Scientist: What surface does the binder cover on this target, a PqqD family protein from Clostridium? These are the starting sequences.

Target: MNTKVYRRNITFRVRTISKRNILFGESKCFELNQIALMIWNELNGENTFDEIVCKISKEYNIDKDIVSKDAKNFIYEMVGKGVILEGE

Binder: SEEEEDLEIVIRIFTLYNAYLENPKVREKIESKFPEFAELFSEELFEAEYGDLSSSEIEGIRKLLEKYEDKGLGKLYEEIASQ

A model of the two together, with the target as the first chain:
Amino acid sequence: MNTKVYRRNITFRVRTISKRNILFGESKCFELNQIALMIWNELNGENTFDEIVCKISKEYNIDKDIVSKDAKNFIYEMVGKGVILEGE
Amino acid sequence: SEEEEDLEIVIRIFTLYNAYLENPKVREKIESKFPEFAELFSEELFEAEYGDLSSSEIEGIRKLLEKYEDKGLGKLYEEIASQ
Repeated sequence: MNTKVYRRNITFRVRTISKRNILFGESKCFELNQIALMIWNELNGENTFDEIVCKISKEYNIDKDIVSKDAKNFIYEMVGKGVILEGE
Repeated sequence: SEEEEDLEIVIRIFTLYNAYLENPKVREKIESKFPEFAELFSEELFEAEYGDLSSSEIEGIRKLLEKYEDKGLGKLYEEIASQ
């Protein structure tokens, strides 16, 4: 986890509908909370898990432990579903 | 609710859009039988990685879906969604 980088699967798109953020792709949809959306923005294939957490915590003034917990849950789930791709 | 109906419309159109991109048979069918959707799918509304969808955009999509529902679009959607 800590040494891998993460990138968005390019077949997925985000839309805001009535203040809800919905991720669509490959006949799947997922609702993203605010922190999940912030994480999604940082998935450019250049950032490790720790770098993503640090960037979000700093930029949005959110406790690192909160960001880390949400990032772990979101990233693990989405990698398992092929929505987020791991790289070296 | 009205919010839930809007979400259902958006889920439906993005399901069709994703199939249009990924499946040549679906793409050919949409281009030949539902060309207004092929034109819609070339718009920035769909190509952008992020975006808001306004009530007027959702209403326009709803009307287009209704226009073709009984002309084979509804059956196409059910085939896609069942996979």

Colleague: It covers a set of strands and their connecting loops, where nonpolar side chains lie among charged ones. The binder rests its first helix there, while its fourth helix and the following loop run along a strand. All structures and outcomes here come from a model, so they are plausible but untested.

Scientist: What does A48L+L53F do to the binder?

Colleague: Computed binding goes down. In the parent, our best design so far, A48 in helix 4 and L53 in the loop form backbone hydrogen bonds with target R15 and T16, respectively. Larger side chains may crowd that approach, but the mutant has no reliable placement to inspect.

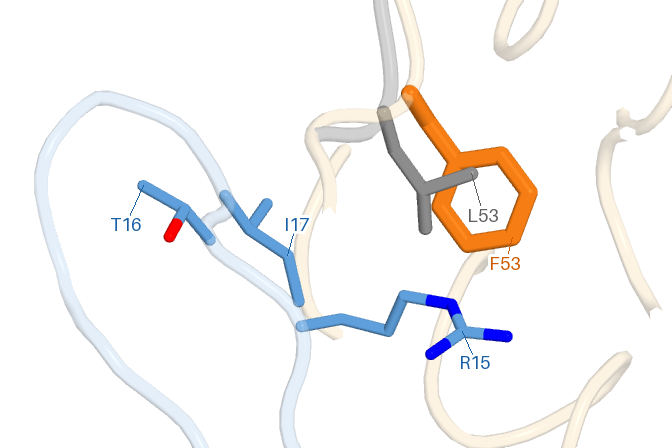
L53F beside target R15, T16 and I17, with the old side chain gray, the new one orange and target residues blue. In every panel, a dashed line is a polar contact in that particular model; the text follows the consensus of the predictions, so the two can differ.

Scientist: And F46G+E49A?

Colleague: This mutant is less likely to bind, by the model, and its position is uncertain. Alanine cannot keep the salt bridge from binder E49 to target R8. Glycine may also loosen helix 4, where the F46 backbone bonds to target R15.

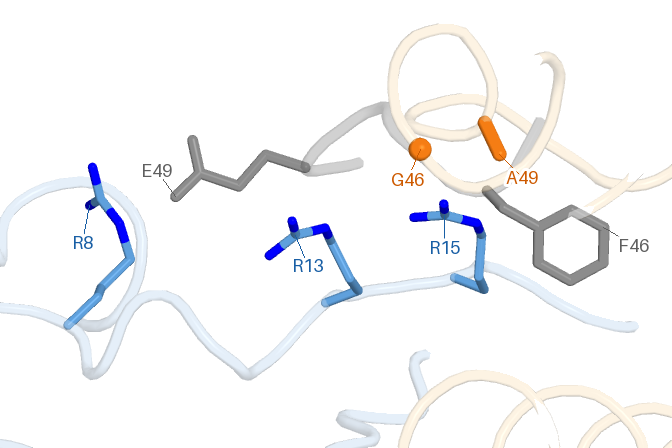
F46G+E49A overlaid on the parent's pose, with target R8, R13 and R15.

Scientist: How about F14L+L45E?

Colleague: Computed binding falls, with no dependable pose. The parent's F14, in helix 1, lies against target R15 and F24, and leucine offers less surface. Binder L45 bonds to target R15 through its backbone, so glutamate adds charge without an obvious benefit to that bond.

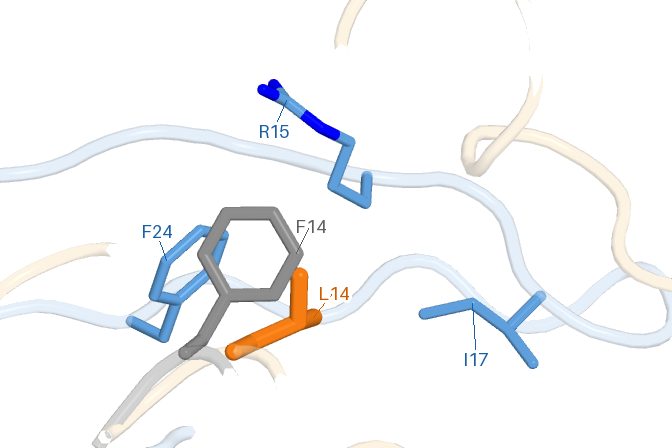
F14L with target R15, I17 and F24.

Scientist: What happens with F46S+I80Y?

Colleague: By the model, it is less likely to bind, and the complex is poorly defined. Serine could in principle keep the F46 backbone bond to target R15, and binder I80 in helix 6 has no lasting target contact. The cost may lie in the binder's own packing.

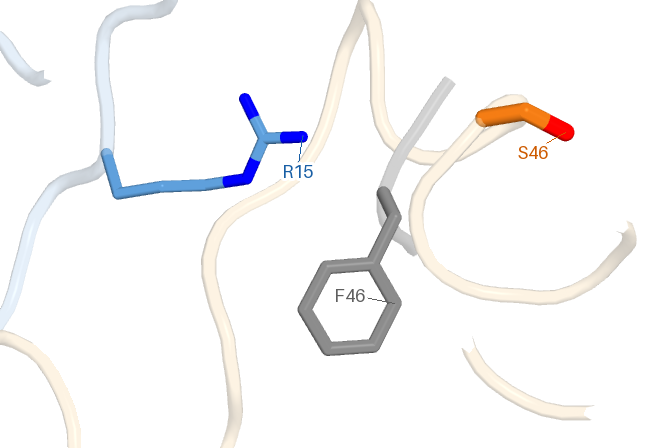
F46S overlaid on the parent's pose, with target R15.

Scientist: And L45A+I58R?

Colleague: Computed binding drops, and no clear pose emerges. Alanine trims the side chain at a helix 4 position that bonds to target R15, while arginine puts charge in helix 5, where I58 only grazes target I17. Either lost nonpolar group might have supported the fold.

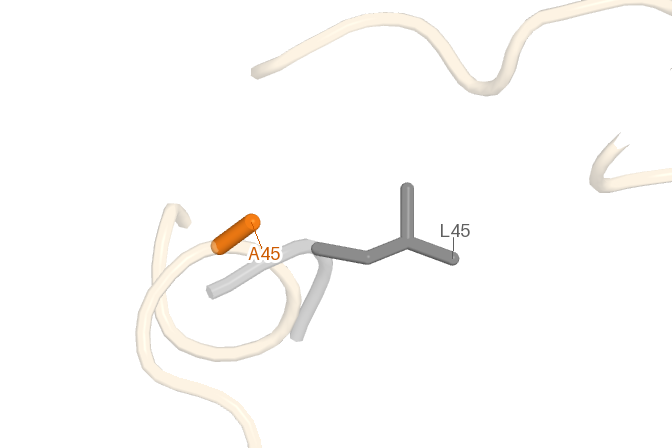
L45A overlaid on the parent's pose, with no target residue close enough to draw.

Scientist: What about L7F+N18S?

Colleague: Computed binding rises sharply, and this becomes the parent. Both swaps are in helix 1. Where L7 touched target I22, the broader F7 ring reaches R20 and E31 too. Where N18 rested on target G25, the small, polar serine hydrogen-bonds to the backbone of G25, E26 and S27.

Elsewhere, binder E4 gains a salt bridge to target R20, binder F14 trades target R15 for I22, and binder Y17 meets target F24. The bridge from binder E49 to target R8 goes, as does binder V10's contact with target F24. Helix 1 seems better seated, though neither swap can take sole credit.

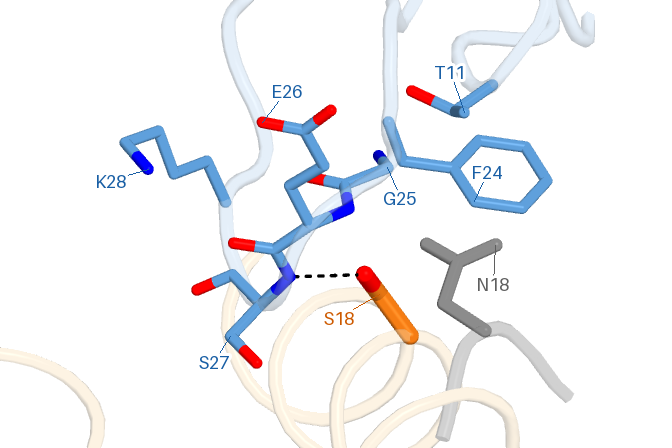
N18S with target T11, F24, G25, E26, S27 and K28.

Scientist: Then L21E+E57D?

Colleague: The mutant is more likely to bind, by the model, so both swaps carry forward. In helix 1, L21 hardly reached target R13, whereas glutamate forms a salt bridge with it. Binder F14 also picks up target I17 and C29. Position 57, in helix 5, has no steady contact before or after. The bridge is a possible explanation, but it is not isolated.

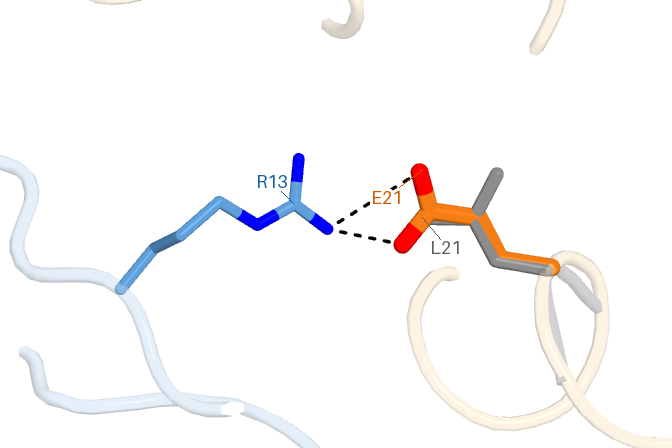
L21E with target R13.

Scientist: What comes of F7L+S18G?

Colleague: Computed binding goes down steeply and the pose shifts. Leucine keeps only target I22 from the ring's contacts, and glycine loses serine's hold on the target loop. Binder F14 leaves target I17, I22 and C29. Backbone bonds from binder F46 and E49 to the target strand appear, but apparently do not compensate.

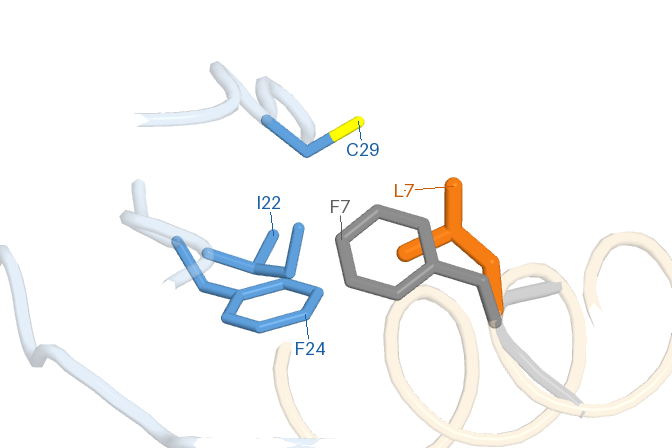
F7L with target I22, F24 and C29, the old binder overlaid on the new pose.

Scientist: And F14M+L45Y?

Colleague: It is far less likely to bind, by the model. Methionine still touches target I17, I22 and F24 but misses C29, and binder I11, A19 and D52 lose contacts too. Tyrosine keeps position 45's backbone bond to target R15. A flexible chain may fill this nonpolar patch less well than a ring, though the tyrosine could also contribute.

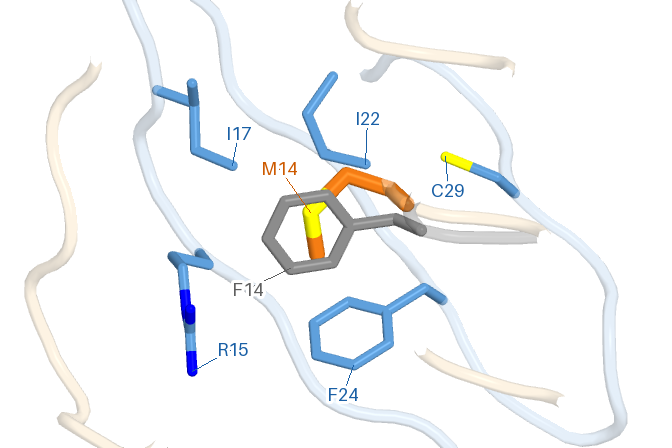
F14M with target R15, I17, I22, F24 and C29.

Scientist: How does E4K+Y50F fare?

Colleague: Computed binding plunges, leaving no trustworthy pose. Lysine puts a positive charge where binder E4 paired with target R20, so repulsion is plausible. The other swap removes a hydroxyl from binder Y50, a loop residue that now only brushes target R15.

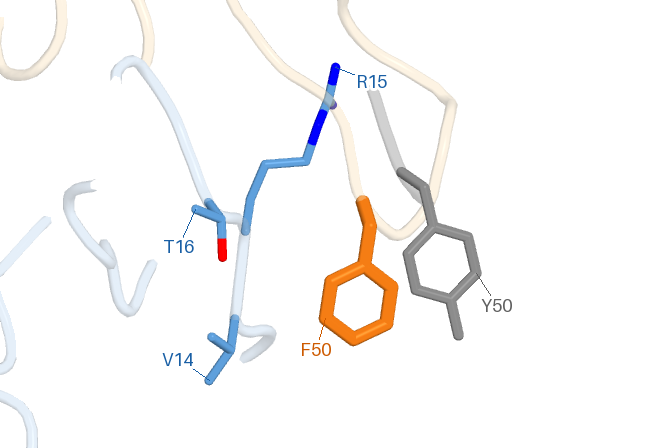
Y50F overlaid on the parent's pose, with target V14, R15 and T16.

Scientist: What about V10L+Y17W?

Colleague: The model makes it much less likely to bind and cannot place it securely. In helix 1, V10 sits against target I17 and Y17 against target F24. Both replacements are larger and may overfill a close fit.

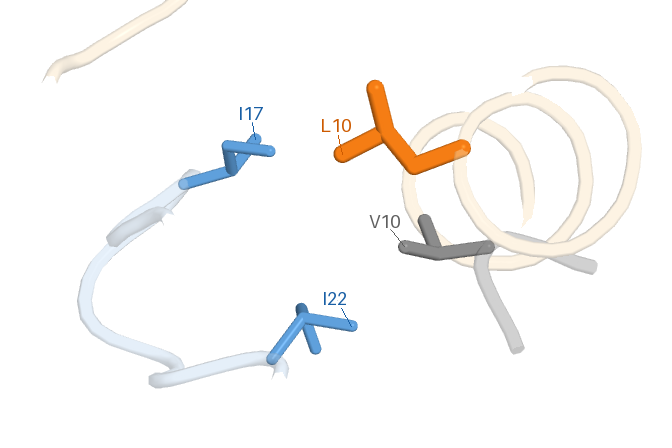
V10L with target I17 and I22.

Scientist: And F46V+Y50F?

Colleague: There is a large fall in computed binding, without a settled pose. Both parent residues have only glancing contact with target R15, so the contacts explain little. Valine is smaller and less suited to a helix, which might disturb the fold.

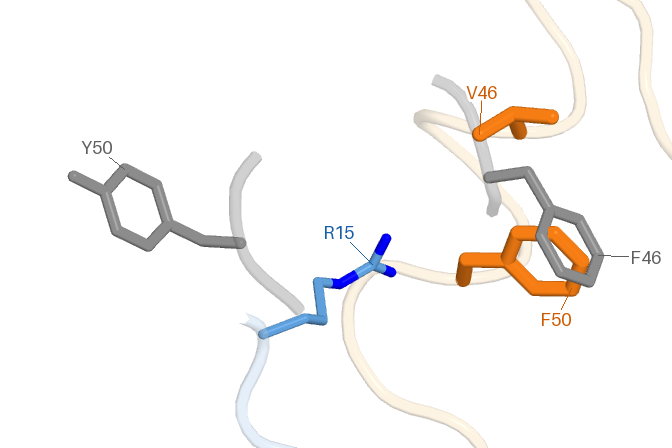
F46V+Y50F overlaid on the parent's pose, with target R15.

Scientist: What does E22I+L45E do?

Colleague: Computed binding goes far down, and the placement is unreliable. Isoleucine's side chain cannot replace the hydrogen bond from binder E22, in helix 1, to the target's E26 backbone. L45E also appeared in an earlier mutant that lost ground, so either swap could be responsible.

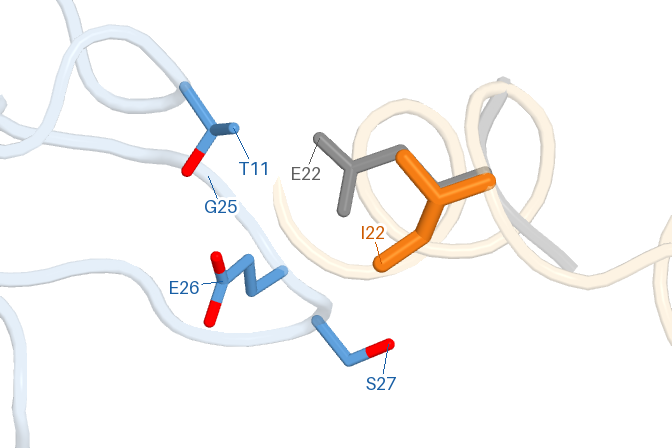
E22I with target T11, G25, E26 and S27.

Scientist: And E3Q+E21R?

Colleague: Computed binding is about unchanged, and the parent stays. Binder position 3 skims target R20 either way. Arginine replaces the salt bridge to target R13 with a nearby like charge, and binder S18 loses its packing against target S27. That tolerance suggests the bridge is dispensable.

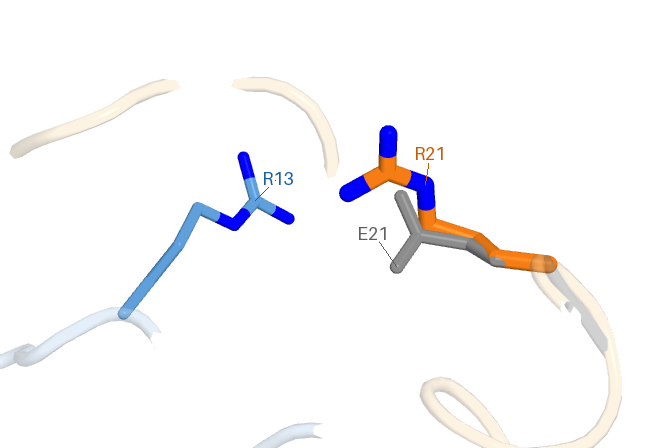
E21R with target R13.

Scientist: How about F7Y+E49D?

Colleague: By the model, this one is much less likely to bind. Tyrosine hydrogen-bonds to target E31 but leaves I22. Aspartate forms salt bridges with target R13 and R15, where E49 had only brushed R15. Meanwhile binder V10 gains target I22, but binder F14 loses I22 and C29, and binder A48 loses its backbone bond to target R15. The new polar links may come at the expense of more useful packing.

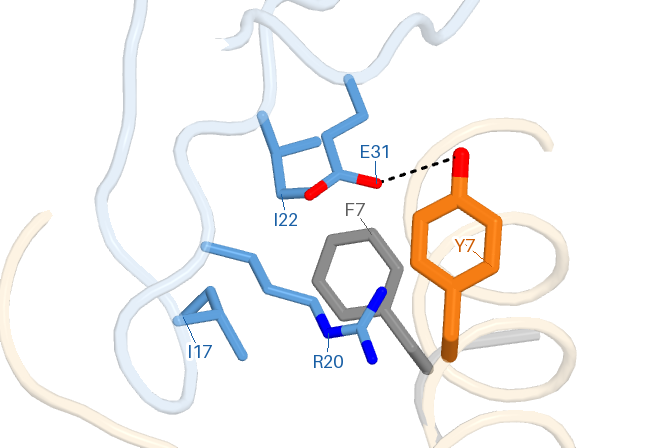
F7Y with target I17, R20, I22 and E31.

Scientist: And F7E+S18H?

Colleague: Computed binding drops heavily, with no credible pose. Glutamate replaces a ring with a charge beside the target's nonpolar I22 and acidic E31. Histidine may be too bulky for serine's place against the target loop.

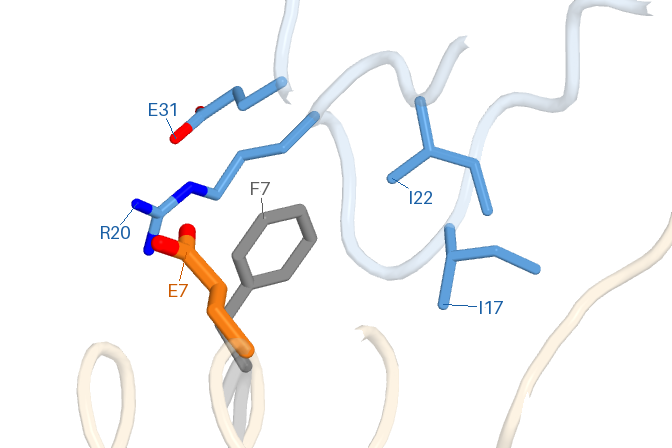
F7E overlaid on the parent's pose, with target I17, R20, I22 and E31.

Scientist: What happens with Y50E+K71Q?

Colleague: Computed binding goes up, making this the parent. Both positions are in binder loops: 50 still only grazes target R15, and 71 still has no steady contact. The contacts do not explain the gain, though a more negative binder might suit this arginine-rich surface.

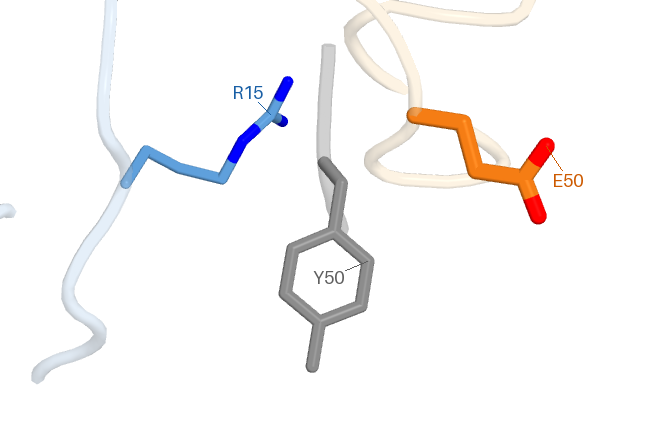
Y50E with target R15, the old binder overlaid on the new pose.

Scientist: And Y17A+E21D?

Colleague: It is far less likely to bind, by the model, and has no firm pose. Alanine removes the ring resting on target F24, and aspartate shortens the reach toward target R13. Since position 21 tolerated arginine, the lost ring is the likelier cause.

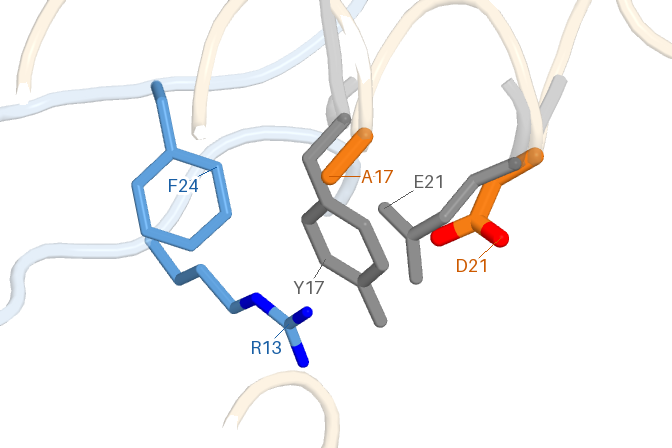
Y17A+E21D with target R13 and F24.

Scientist: Which design is best overall?

Colleague: The one carrying L7F+N18S+L21E+E57D+Y50E+K71Q. Its computed binding is far above the start's, and the model is confident about its interface.

Final binder: SEEEEDFEIVIRIFTLYSAYEENPKVREKIESKFPEFAELFSEELFEAEEGDLSSSDIEGIRKLLEKYEDQGLGKLYEEIASQ

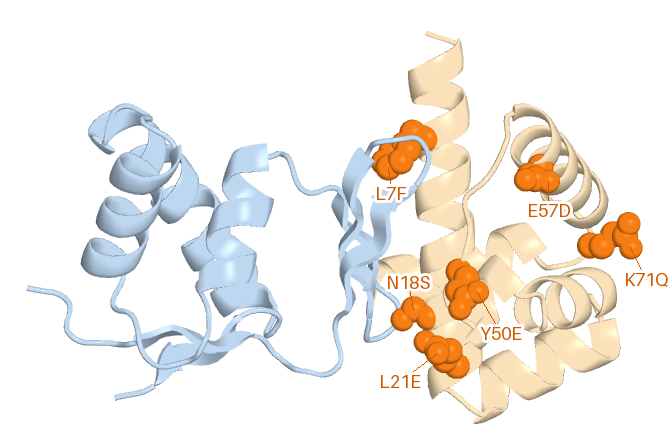
The final complex, with the target pale blue, the binder pale orange and side chains that differ from the start as orange spheres.

Scientist: So what does this target want from a binder?

Colleague: The predictions favor a close-fitting nonpolar face on helix 1, with the caveat that every swap came paired. Binder F7 covers target R20, I22 and E31, binder F14 covers target I17, I22, F24 and C29, and binder Y17 rests on target F24. Binder V10 and I11 fill in beside them.

Around that face, they favor a small hydrogen-bonding serine at binder 18 and a polar glutamate at 22 against the target's G25 to S27 loop, plus an acid at binder 4 for target R20. Binder E21 and E49 pair with target R13, although 21 looks tolerant. Binder L45 and G51 hold target R15 through their backbones, and D52 and L53 lie on target I17.

The predictions argue against removing the helix 1 rings, adding bulk at binder 10, 17 or 18, putting a positive charge at 4, or replacing L45 and F46. Extra salt bridges appear to be a poor trade when the central packing is lost.